Target, a ubiquitin-like domain-containing protein: MQITLKTLQQQTFKIDIDAEETVKALKEKIENEKGKESFPVAGQKLIYAGKILNDDTALKEYKIDEKNFVVVMVAKRFSYPSPSFPLFLLKKLTGSPLLG

Starting design, a 94-residue minibinder: DDLSDEEVFLIAASLVVEVVDDLDKGASPEEVIDKVEKFLEDNASSKVIKAFAKKVKKKLKKKGFFERRAELVKELKENGNYEAISRFIALLIQ

The predicted pose of the binder on its target:
């Protein structure tokens, strides 16, 4: 199958992979094609249809439509904790003070 | 709610990427709203994500938001990072 990836900067690229392979294998292919500095496996977060893709799950389980894209985000070691402010606002939408 | 703070942020950010993609391609407000409706269906089990998507839908109906679309798209293309996405999320749920 061919998976379309889209970054936070709206950059798009495509990866050919067997749907029987795992999300981890997809992350490894992304690192190989785009570079370890930009897309290290350990820092990759893949989101499709509002779900964070789990490393050990086969890609076919997510029923990825090739007309859609998977969002790829890369967490760096120096990531700011500043996203916490938008998270506070998001939690207020449900009125729930409890965090898992 | 089973989602961690980080998981909520990543999922919310992914919707922002989807919306900005549509804006960049010149999608109408109705077309973007249809995408948000699909996102709602795919995430029906999460109260936080549903509430977020409903707020996004409401914001997309406001005229001022679409008038800034070129500026918003440019900011992400040039400076897209966790901080820029955070500002988008805050803007969408005000």
């Amino acid at each position: 199958m061919q998976i379309t990836l889209k970054t936070l900067q709206q950059q798009t690229f495509k990866i050919d992979i067997d749907a029987e392979e795992t999300v981890k294998a997809l992350k490894e292919k992304i690192e190989n094609e785009k570079g370890k500095e930009s897309f290290p496996v350990a820092g990759q977060k893949l989101i499709y249809a509002g779900k964070i893709l789990n490393d050990d799950t086969a890609l076919k389980e997510y029923k990825i439509d090739e007309k859609n894209f998977v969002v790829v985000m890369v967490a760096k070691r120096f990531s700011y904790p500043s996203p916490s402010f938008p998270l506070f606002l998001l939690k207020k939408l449900t009125g729930s003070p409890l965090l898992g | 709610d089973d989602l961690s703070d980080e998981e909520v942020f990543l999922i919310a950010a992914s919707l922002v990427v989807e919306v900005v993609d549509d804006l960049d391609k010149g999608a109408s407000p109705e077309e973007v709203i249809d995408k948000v409706e699909k996102f709602l269906e795919d995430n029906a089990s999460s109260k936080v994500i549903k509430a977020f998507a409903k707020k996004v839908k409401k914001k997309l109906k406001k005229k001022g938001f679409f008038e800034r679309r070129a500026e918003l798209v440019k900011e992400l293309k040039e400076n897209g990072n966790y901080e820029a996405i955070s500002r988008f999320i805050a803007l969408l749920i005000q």

The target site is a sheet face bearing hydrophobic Ile47, Val71 and Met73, bordered by Leu8, Phe69 and several lysines, together with a leucine-rich C-terminal segment. The binder lays helix 1 across the sheet. All structures and effects here come from prediction, so real binding may differ.

Each candidate mutates the template, the best binder so far. Mutated positions always belong to the binder, and the residues they contact to the target.

Q: Asp5 touches target Leu87 and forms a salt bridge with Lys91, while Ile85 touches Leu8. What do p.Asp5Glu and p.Ile85Leu do?

A: Computed binding holds level, and the template stays. Glu5 loses the bridge but touches target Pro86 and Leu87, and Leu85 still meets Leu8. The bridge appears dispensable.

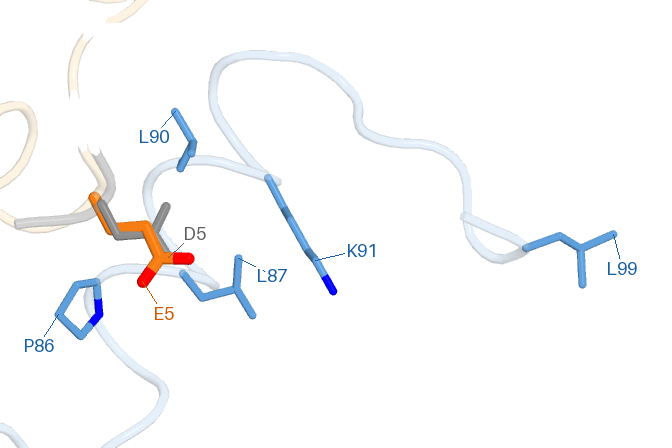
Mutation p.Asp5Glu, with the old side chain gray, the new one orange, and target residues including Leu87 and Lys91 blue. In every panel, a dashed line is a polar contact in that particular model; the discussion ignores those that don't recur across predictions.

Q: Asp5 meets target Leu87 and Lys91, Glu7 meets Ile52, Ser14 meets Ile47 and Val71, and Ile85 meets Leu8. What follows from p.Asp5Ala, p.Glu7Ile, p.Ser14Trp and p.Ile85Phe?

A: The modelled interaction gets much weaker. The binder cannot be placed reliably. Tryptophan may be too large for serine's space against the sheet, though any of the four could contribute.

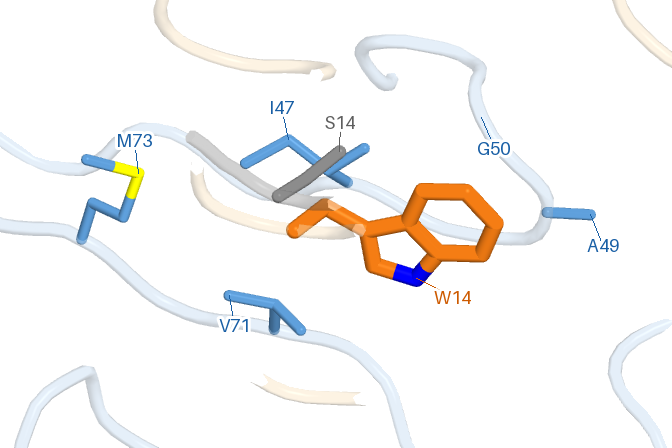
Mutation p.Ser14Trp beside target Ile47 and Val71.

Q: Asp42 makes a backbone hydrogen bond with target Lys51, and Ser86 touches Pro86. How do p.Asp42Pro and p.Ser86Ala fare?

A: The predicted effect is about neutral, and neither is kept. Pro42 rests against target Lys51 and Ala86 against Phe85. A new salt bridge from binder Glu6 to target Lys45 may help offset the lost bond.

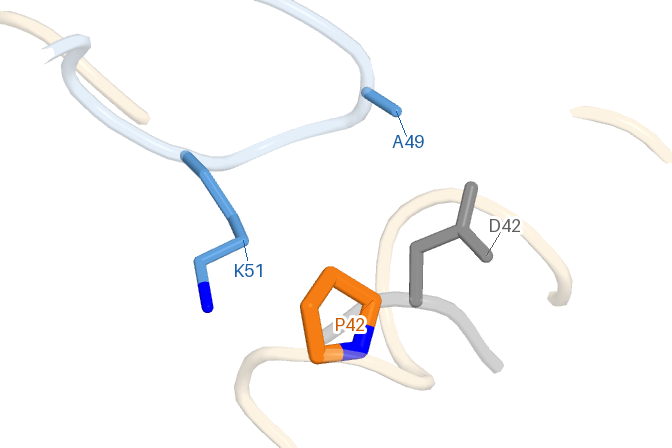
Mutation p.Asp42Pro beside target Ala49 and Lys51.

Q: Ala13 touches target Met73. Val17 sits among Lys6, Leu8, Phe69 and Val71, with a backbone bond to Gln10. What about p.Ala13Ser with p.Val17Phe?

A: Computed binding goes down sharply. Ser13 only grazes target Met73, and Phe17 keeps just Leu8 and Val71. A polar hydroxyl and a bulky ring may both fit this close hydrophobic patch poorly.

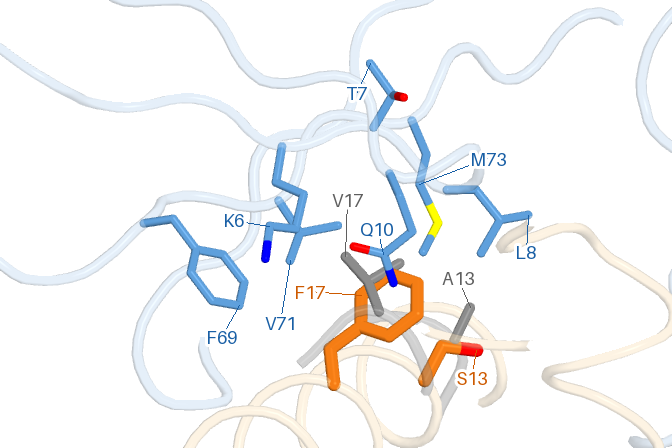
Mutations p.Val17Phe and p.Ala13Ser near target Leu8, Val71 and Met73.

Q: Early in helix 1, Asp5 contacts target Leu87 and Lys91, and Val8 contacts Leu87 and Leu90. What do p.Asp5Tyr and p.Val8Leu do?

A: This candidate is predicted to bind better and becomes the template. Tyr5 lies against target Pro86, and binder Leu8 reaches Leu89 and Leu93. More nonpolar surface plausibly suits this greasy segment, though the credit cannot be divided.

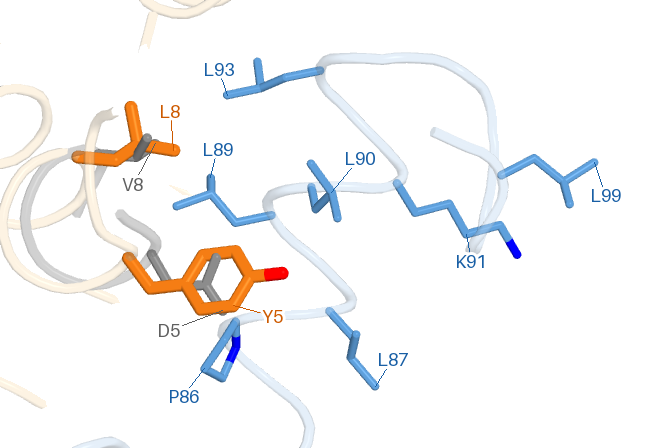
Mutations p.Asp5Tyr and p.Val8Leu near target Pro86, Leu89 and Leu93.

Q: Tyr5 and Leu8 hold those contacts, Leu76 skims target residues 8 to 10, and Ser86 touches Phe85. What follows from p.Tyr5Asn, p.Leu8Met, p.Leu76Gln and p.Ser86Ala?

A: The predicted effect is strongly negative. The binder shifts, and none of the four holds a stable contact. Losing its grip on the C-terminal segment is a possible cause.

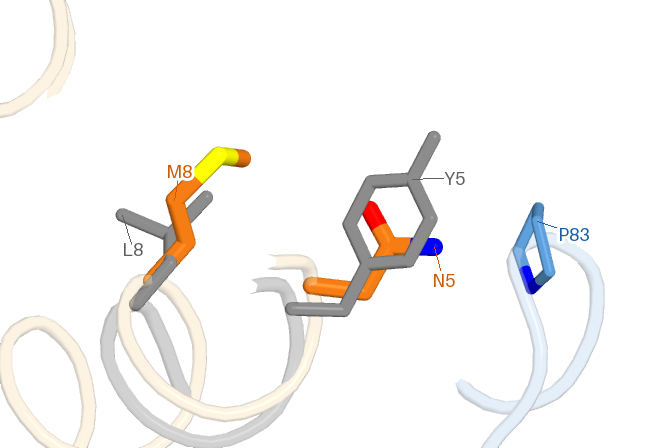
Mutations p.Tyr5Asn and p.Leu8Met near target Pro83, with the old binder laid onto the new pose.

Q: Tyr5, Leu8 and Leu76 start from the same contacts, and Asp42 bonds to target Lys51. How do p.Tyr5Asp, p.Leu8Val, p.Asp42Ala and p.Leu76Phe fare?

A: Computed binding goes down. Asp5 regains the bridge to target Lys91 and Val8 touches Leu90, while Ala42 and Phe76 behave like their predecessors. The reversions are the likelier cause, suggesting that packing outweighs this charge pair.

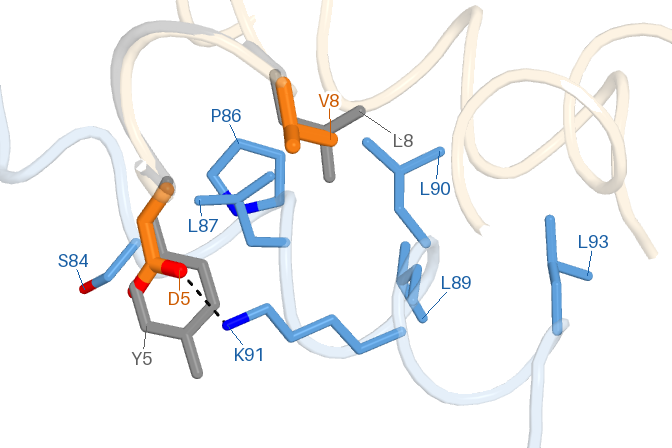
Mutations p.Tyr5Asp and p.Leu8Val near target Leu87, Leu90 and Lys91.

Q: Binder Leu8 and Phe52 share target Leu93, Leu76 skims residues 8 to 10, and Asp21 engages Lys6, Gln10 and Phe69. What about p.Leu8Tyr, p.Asp21Glu, p.Phe52Arg and p.Leu76Lys?

A: The candidate is predicted to bind far worse. In a shifted pose, only Glu21 of the four stays engaged, bridging to target Lys6 and touching Phe69. Putting charges in place of two hydrophobic residues may disturb the binder's own packing.

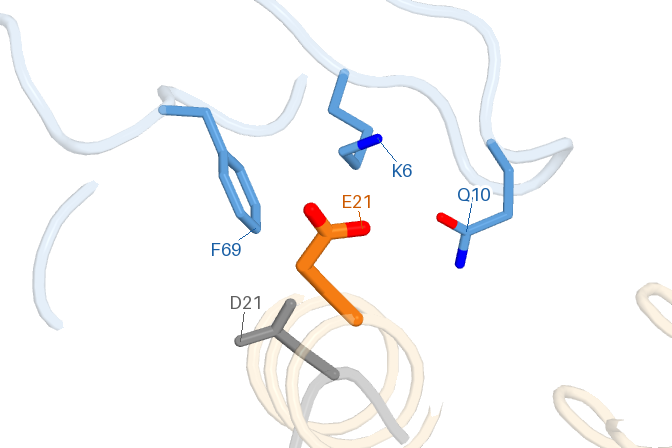
Mutation p.Asp21Glu near target Lys6, Gln10 and Phe69, with the old binder laid onto the new pose.

Q: Asn43 touches target Gly50, and Val48 grazes Leu93. What do p.Asn43Thr and p.Val48Ile do?

A: The modelled interaction is essentially unchanged, so the template stands. Ile48 reaches target Leu90 and Thr94 while Thr43 lets go, and the two changes may cancel.

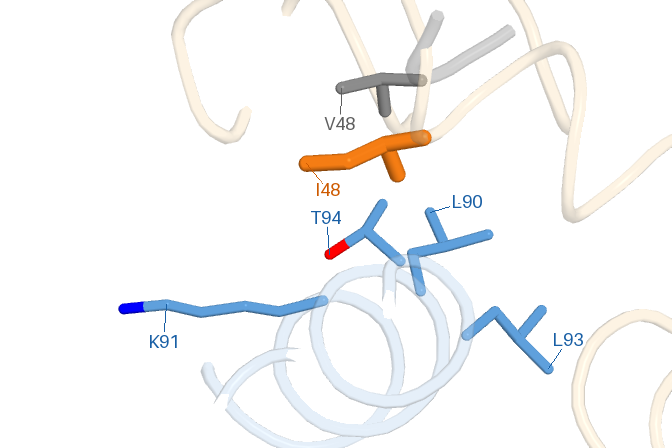
Mutation p.Val48Ile beside target Leu90 and Thr94.

Q: Ala13 touches target Met73, Ala51 and Lys55 brush Leu93, and Asn81 brushes Leu8 and Gln9. What follows from p.Ala13Pro, p.Ala51Glu, p.Lys55Ala and p.Asn81Thr?

A: Computed binding goes down steeply. Pro13 still meets target Met73, but the others make no lasting contact. Proline lacks a backbone amide hydrogen and may distort the middle of helix 1.

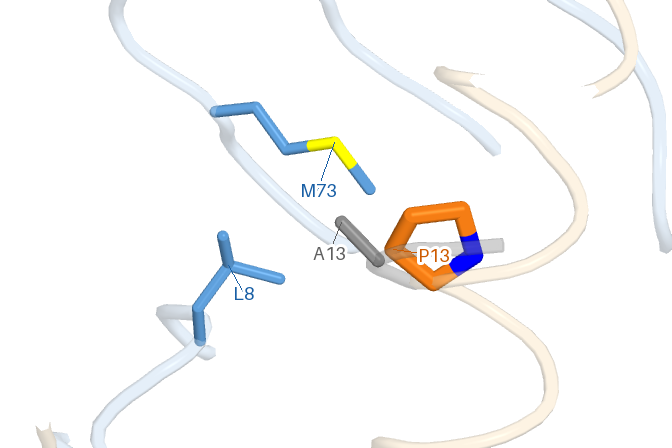
Mutation p.Ala13Pro beside target Leu8 and Met73.

Q: Binder Leu8 touches target Leu89 and Leu93, Phe9 touches Phe85, Val17 nestles by Phe69 and Val71, and Asp42 bonds to Lys51. How do p.Leu8Phe, p.Phe9Lys, p.Val17Ile and p.Asp42Gly fare?

A: The predicted effect is negative. Ile17 and Gly42 preserve the old contacts, Phe8 meets target Phe85, Leu90 and Leu93, and Lys9 meets Phe78 and Phe85. A charge in these nonpolar surroundings may be costly, as may glycine in helix 2.

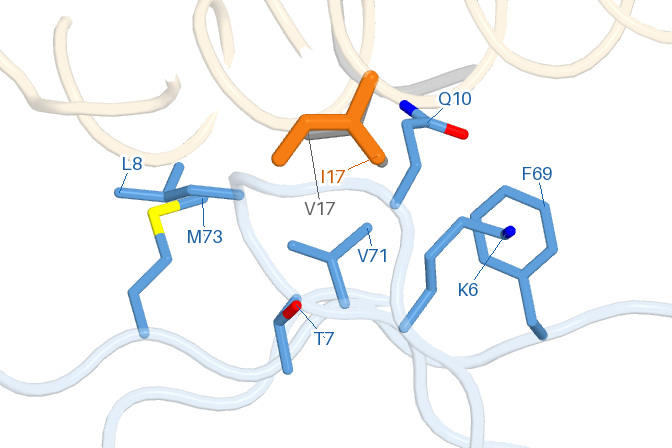
Mutation p.Val17Ile among target Lys6, Leu8, Phe69 and Val71.

Q: Leu10 contacts target Lys45, Ile47, Ile52 and Met73. Val48 grazes Leu93, Phe52 rests on it, and Lys77 touches Gln10. What about p.Leu10Phe, p.Val48Ala, p.Phe52Ile and p.Lys77Gln?

A: The modelled interaction gets weaker. Phe10 trades target Ile52 for Ala75 and Phe78, Ile52 keeps Leu93, Ala48 disengages, and Gln77 hardly reaches Gln10. The losses may outweigh the ring's added reach.

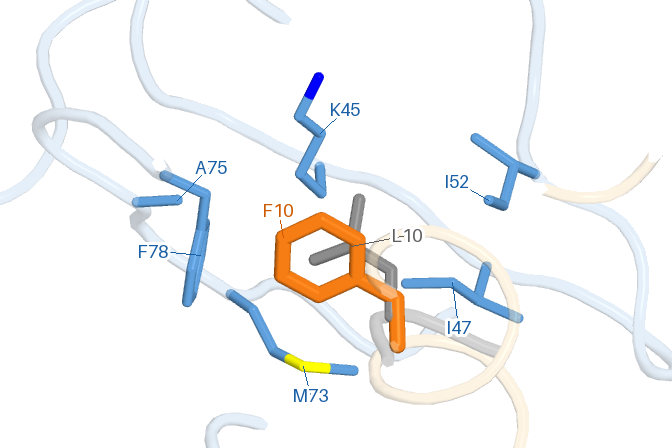
Mutation p.Leu10Phe near target Ile47, Ile52 and Phe78.

Q: Ala13 touches target Met73, and Ser86 touches Phe85. What do p.Ala13Met and p.Ser86Glu do?

A: This candidate is predicted to bind worse. Both contacts survive, and Glu86 adds a hydrogen bond to the backbone of target Ser82. However, binder Leu10 loses target Met73, perhaps because the longer Met13 crowds it.

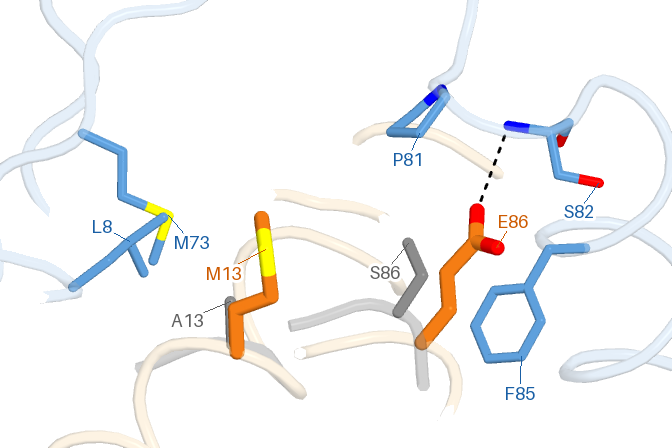
Mutations p.Ser86Glu and p.Ala13Met near target Met73, Ser82 and Phe85.

Q: Binder Leu8 touches target Leu89 and Leu93, Leu10 covers the Ile47 patch, Asp42 bonds to Lys51, and Ile93 touches Lys92. What follows from p.Leu8Ala, p.Leu10Pro, p.Asp42Tyr and p.Ile93Val?

A: Computed binding goes down. Ala8 falls out of contact, Pro10 retains leucine's partners, Tyr42 meets target Ala49, and Val93 meets Leu93. Lost packing at position 8 and helix strain from proline are both plausible causes.

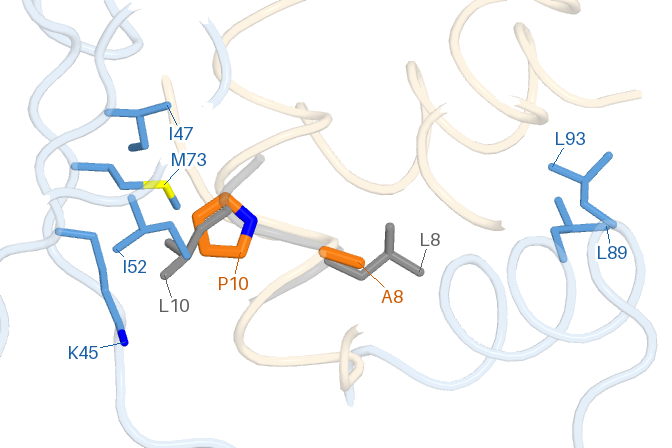
Mutations p.Leu10Pro and p.Leu8Ala near target Ile47, Ile52, Leu89 and Leu93.

Q: Ala13 touches target Met73, and Lys55 skims Lys92 and Leu93. How do p.Ala13Leu and p.Lys55Trp fare?

A: The modelled interaction gets far weaker. Leu13 reaches target Leu8, Met73 and Phe78, and Trp55 rests on Leu93, but binder Leu10 loses Ile47 and Met73. Bulk at position 13 may prop helix 1 off the sheet even as it adds contacts.

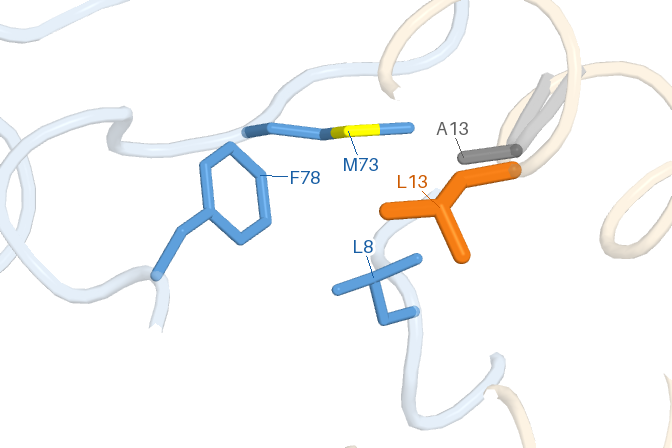
Mutation p.Ala13Leu among target Leu8, Met73 and Phe78.

Q: Glu41 has no stable partner. In helix 5, Tyr82 touches target Leu8 and Ala75 and bonds to the latter's backbone, Ser86 touches Phe85, and Ala90 touches Phe88. What about p.Glu41Lys, p.Tyr82Phe, p.Ser86Gly and p.Ala90Asn?

A: The predicted effect is positive, and all four enter the template. Phe82 contacts target Leu8, Met73, Ala75 and Phe78, while Asn90 hydrogen-bonds to Ser84 and touches Pro86. Gly86 skims Pro83 and Ser84, and Lys41 stays unengaged. Binder Tyr5 also gains a bond to the backbone of target Ser84. Trimming positions 82 and 86 may let the target settle closer, although no mutation is tested alone.

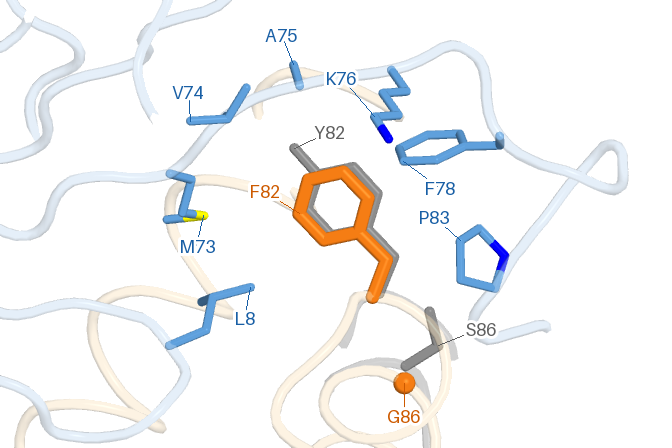
Mutations p.Tyr82Phe and p.Ser86Gly near target Met73, Ala75, Phe78 and Pro83.

Q: Ala12 now touches target Leu87, and Ile93 touches Pro86 and Leu87. What do p.Ala12Val and p.Ile93Val do?

A: The candidate is predicted to bind worse. The pose moves, Val12 loses contact, Val93 switches to target Leu89, and binder Tyr5 loses its bond to Ser84. The fit around target Leu87 seems sensitive to small changes in size.

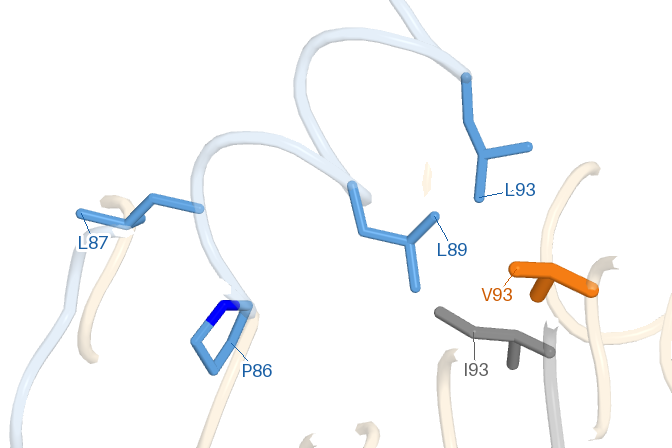
Mutation p.Ile93Val near target Pro86, Leu87 and Leu89.

Q: Phe9 contacts target Phe78, Pro83 and Leu87, and Ile85 touches Leu8. What follows from p.Phe9Tyr and p.Ile85Leu?

A: Computed binding goes down greatly. Tyr9 keeps only target Leu87, Leu85 still meets Leu8, and binder Tyr5 loses its bond to Ser84. Since p.Ile85Leu appears earlier in a neutral candidate, albeit on another template, a hydroxyl in this nonpolar cluster is the likelier cause.

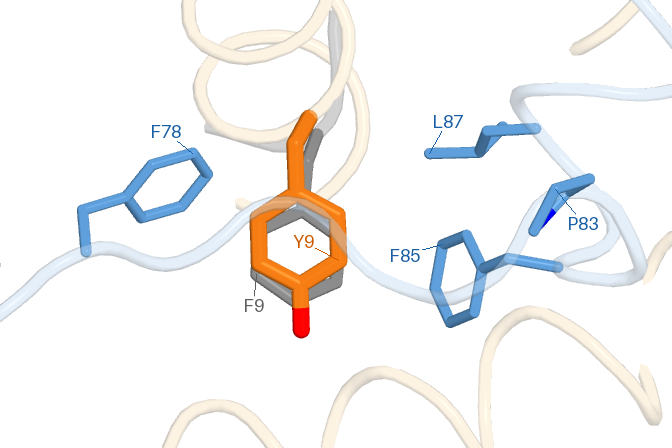
Mutation p.Phe9Tyr among target Phe78, Pro83 and Leu87.

The best design overall carries p.Asp5Tyr, p.Val8Leu, p.Glu41Lys, p.Tyr82Phe, p.Ser86Gly and p.Ala90Asn. It is predicted to bind better than the start, with a confidently modelled interface.

Final sequence: DDLSYEELFLIAASLVVEVVDDLDKGASPEEVIDKVEKFLKDNASSKVIKAFAKKVKKKLKKKGFFERRAELVKELKENGNFEAIGRFINLLIQ

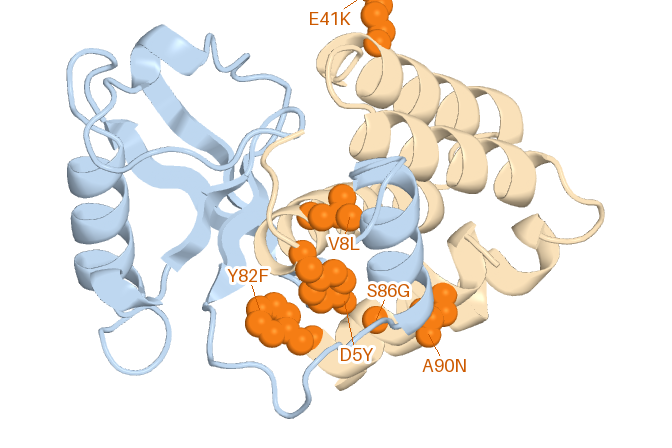
The final complex, with the target pale blue, the binder pale orange, and side chains that differ from the start as orange spheres.

The predictions favor a continuous helix 1 lying close to the target's sheet. Aliphatic binder Leu10 and Val17 supply the packing, with small Ala13 and Ser14 between them and acidic Asp21 paired with target Lys6. Every candidate that replaces Ala13 has lower computed binding, though each also carries other mutations.

Toward the target's C-terminal segment, they favor aromatic binder Tyr5 and Phe9, with nonpolar Leu8, Ala12 and Ile93 completing a cluster around target Leu87. On helix 5, the preferred combination is hydrophobic Phe82, tiny Gly86 and hydrogen-bonding Asn90.

They appear to disfavor proline within helix 1, extra bulk at binder positions 12, 13, 14 and 17, polar groups at 9, and charges at 52 and 76. These are inferences from grouped mutations, but they suggest that a new contact is worth little if it costs the close fit already there.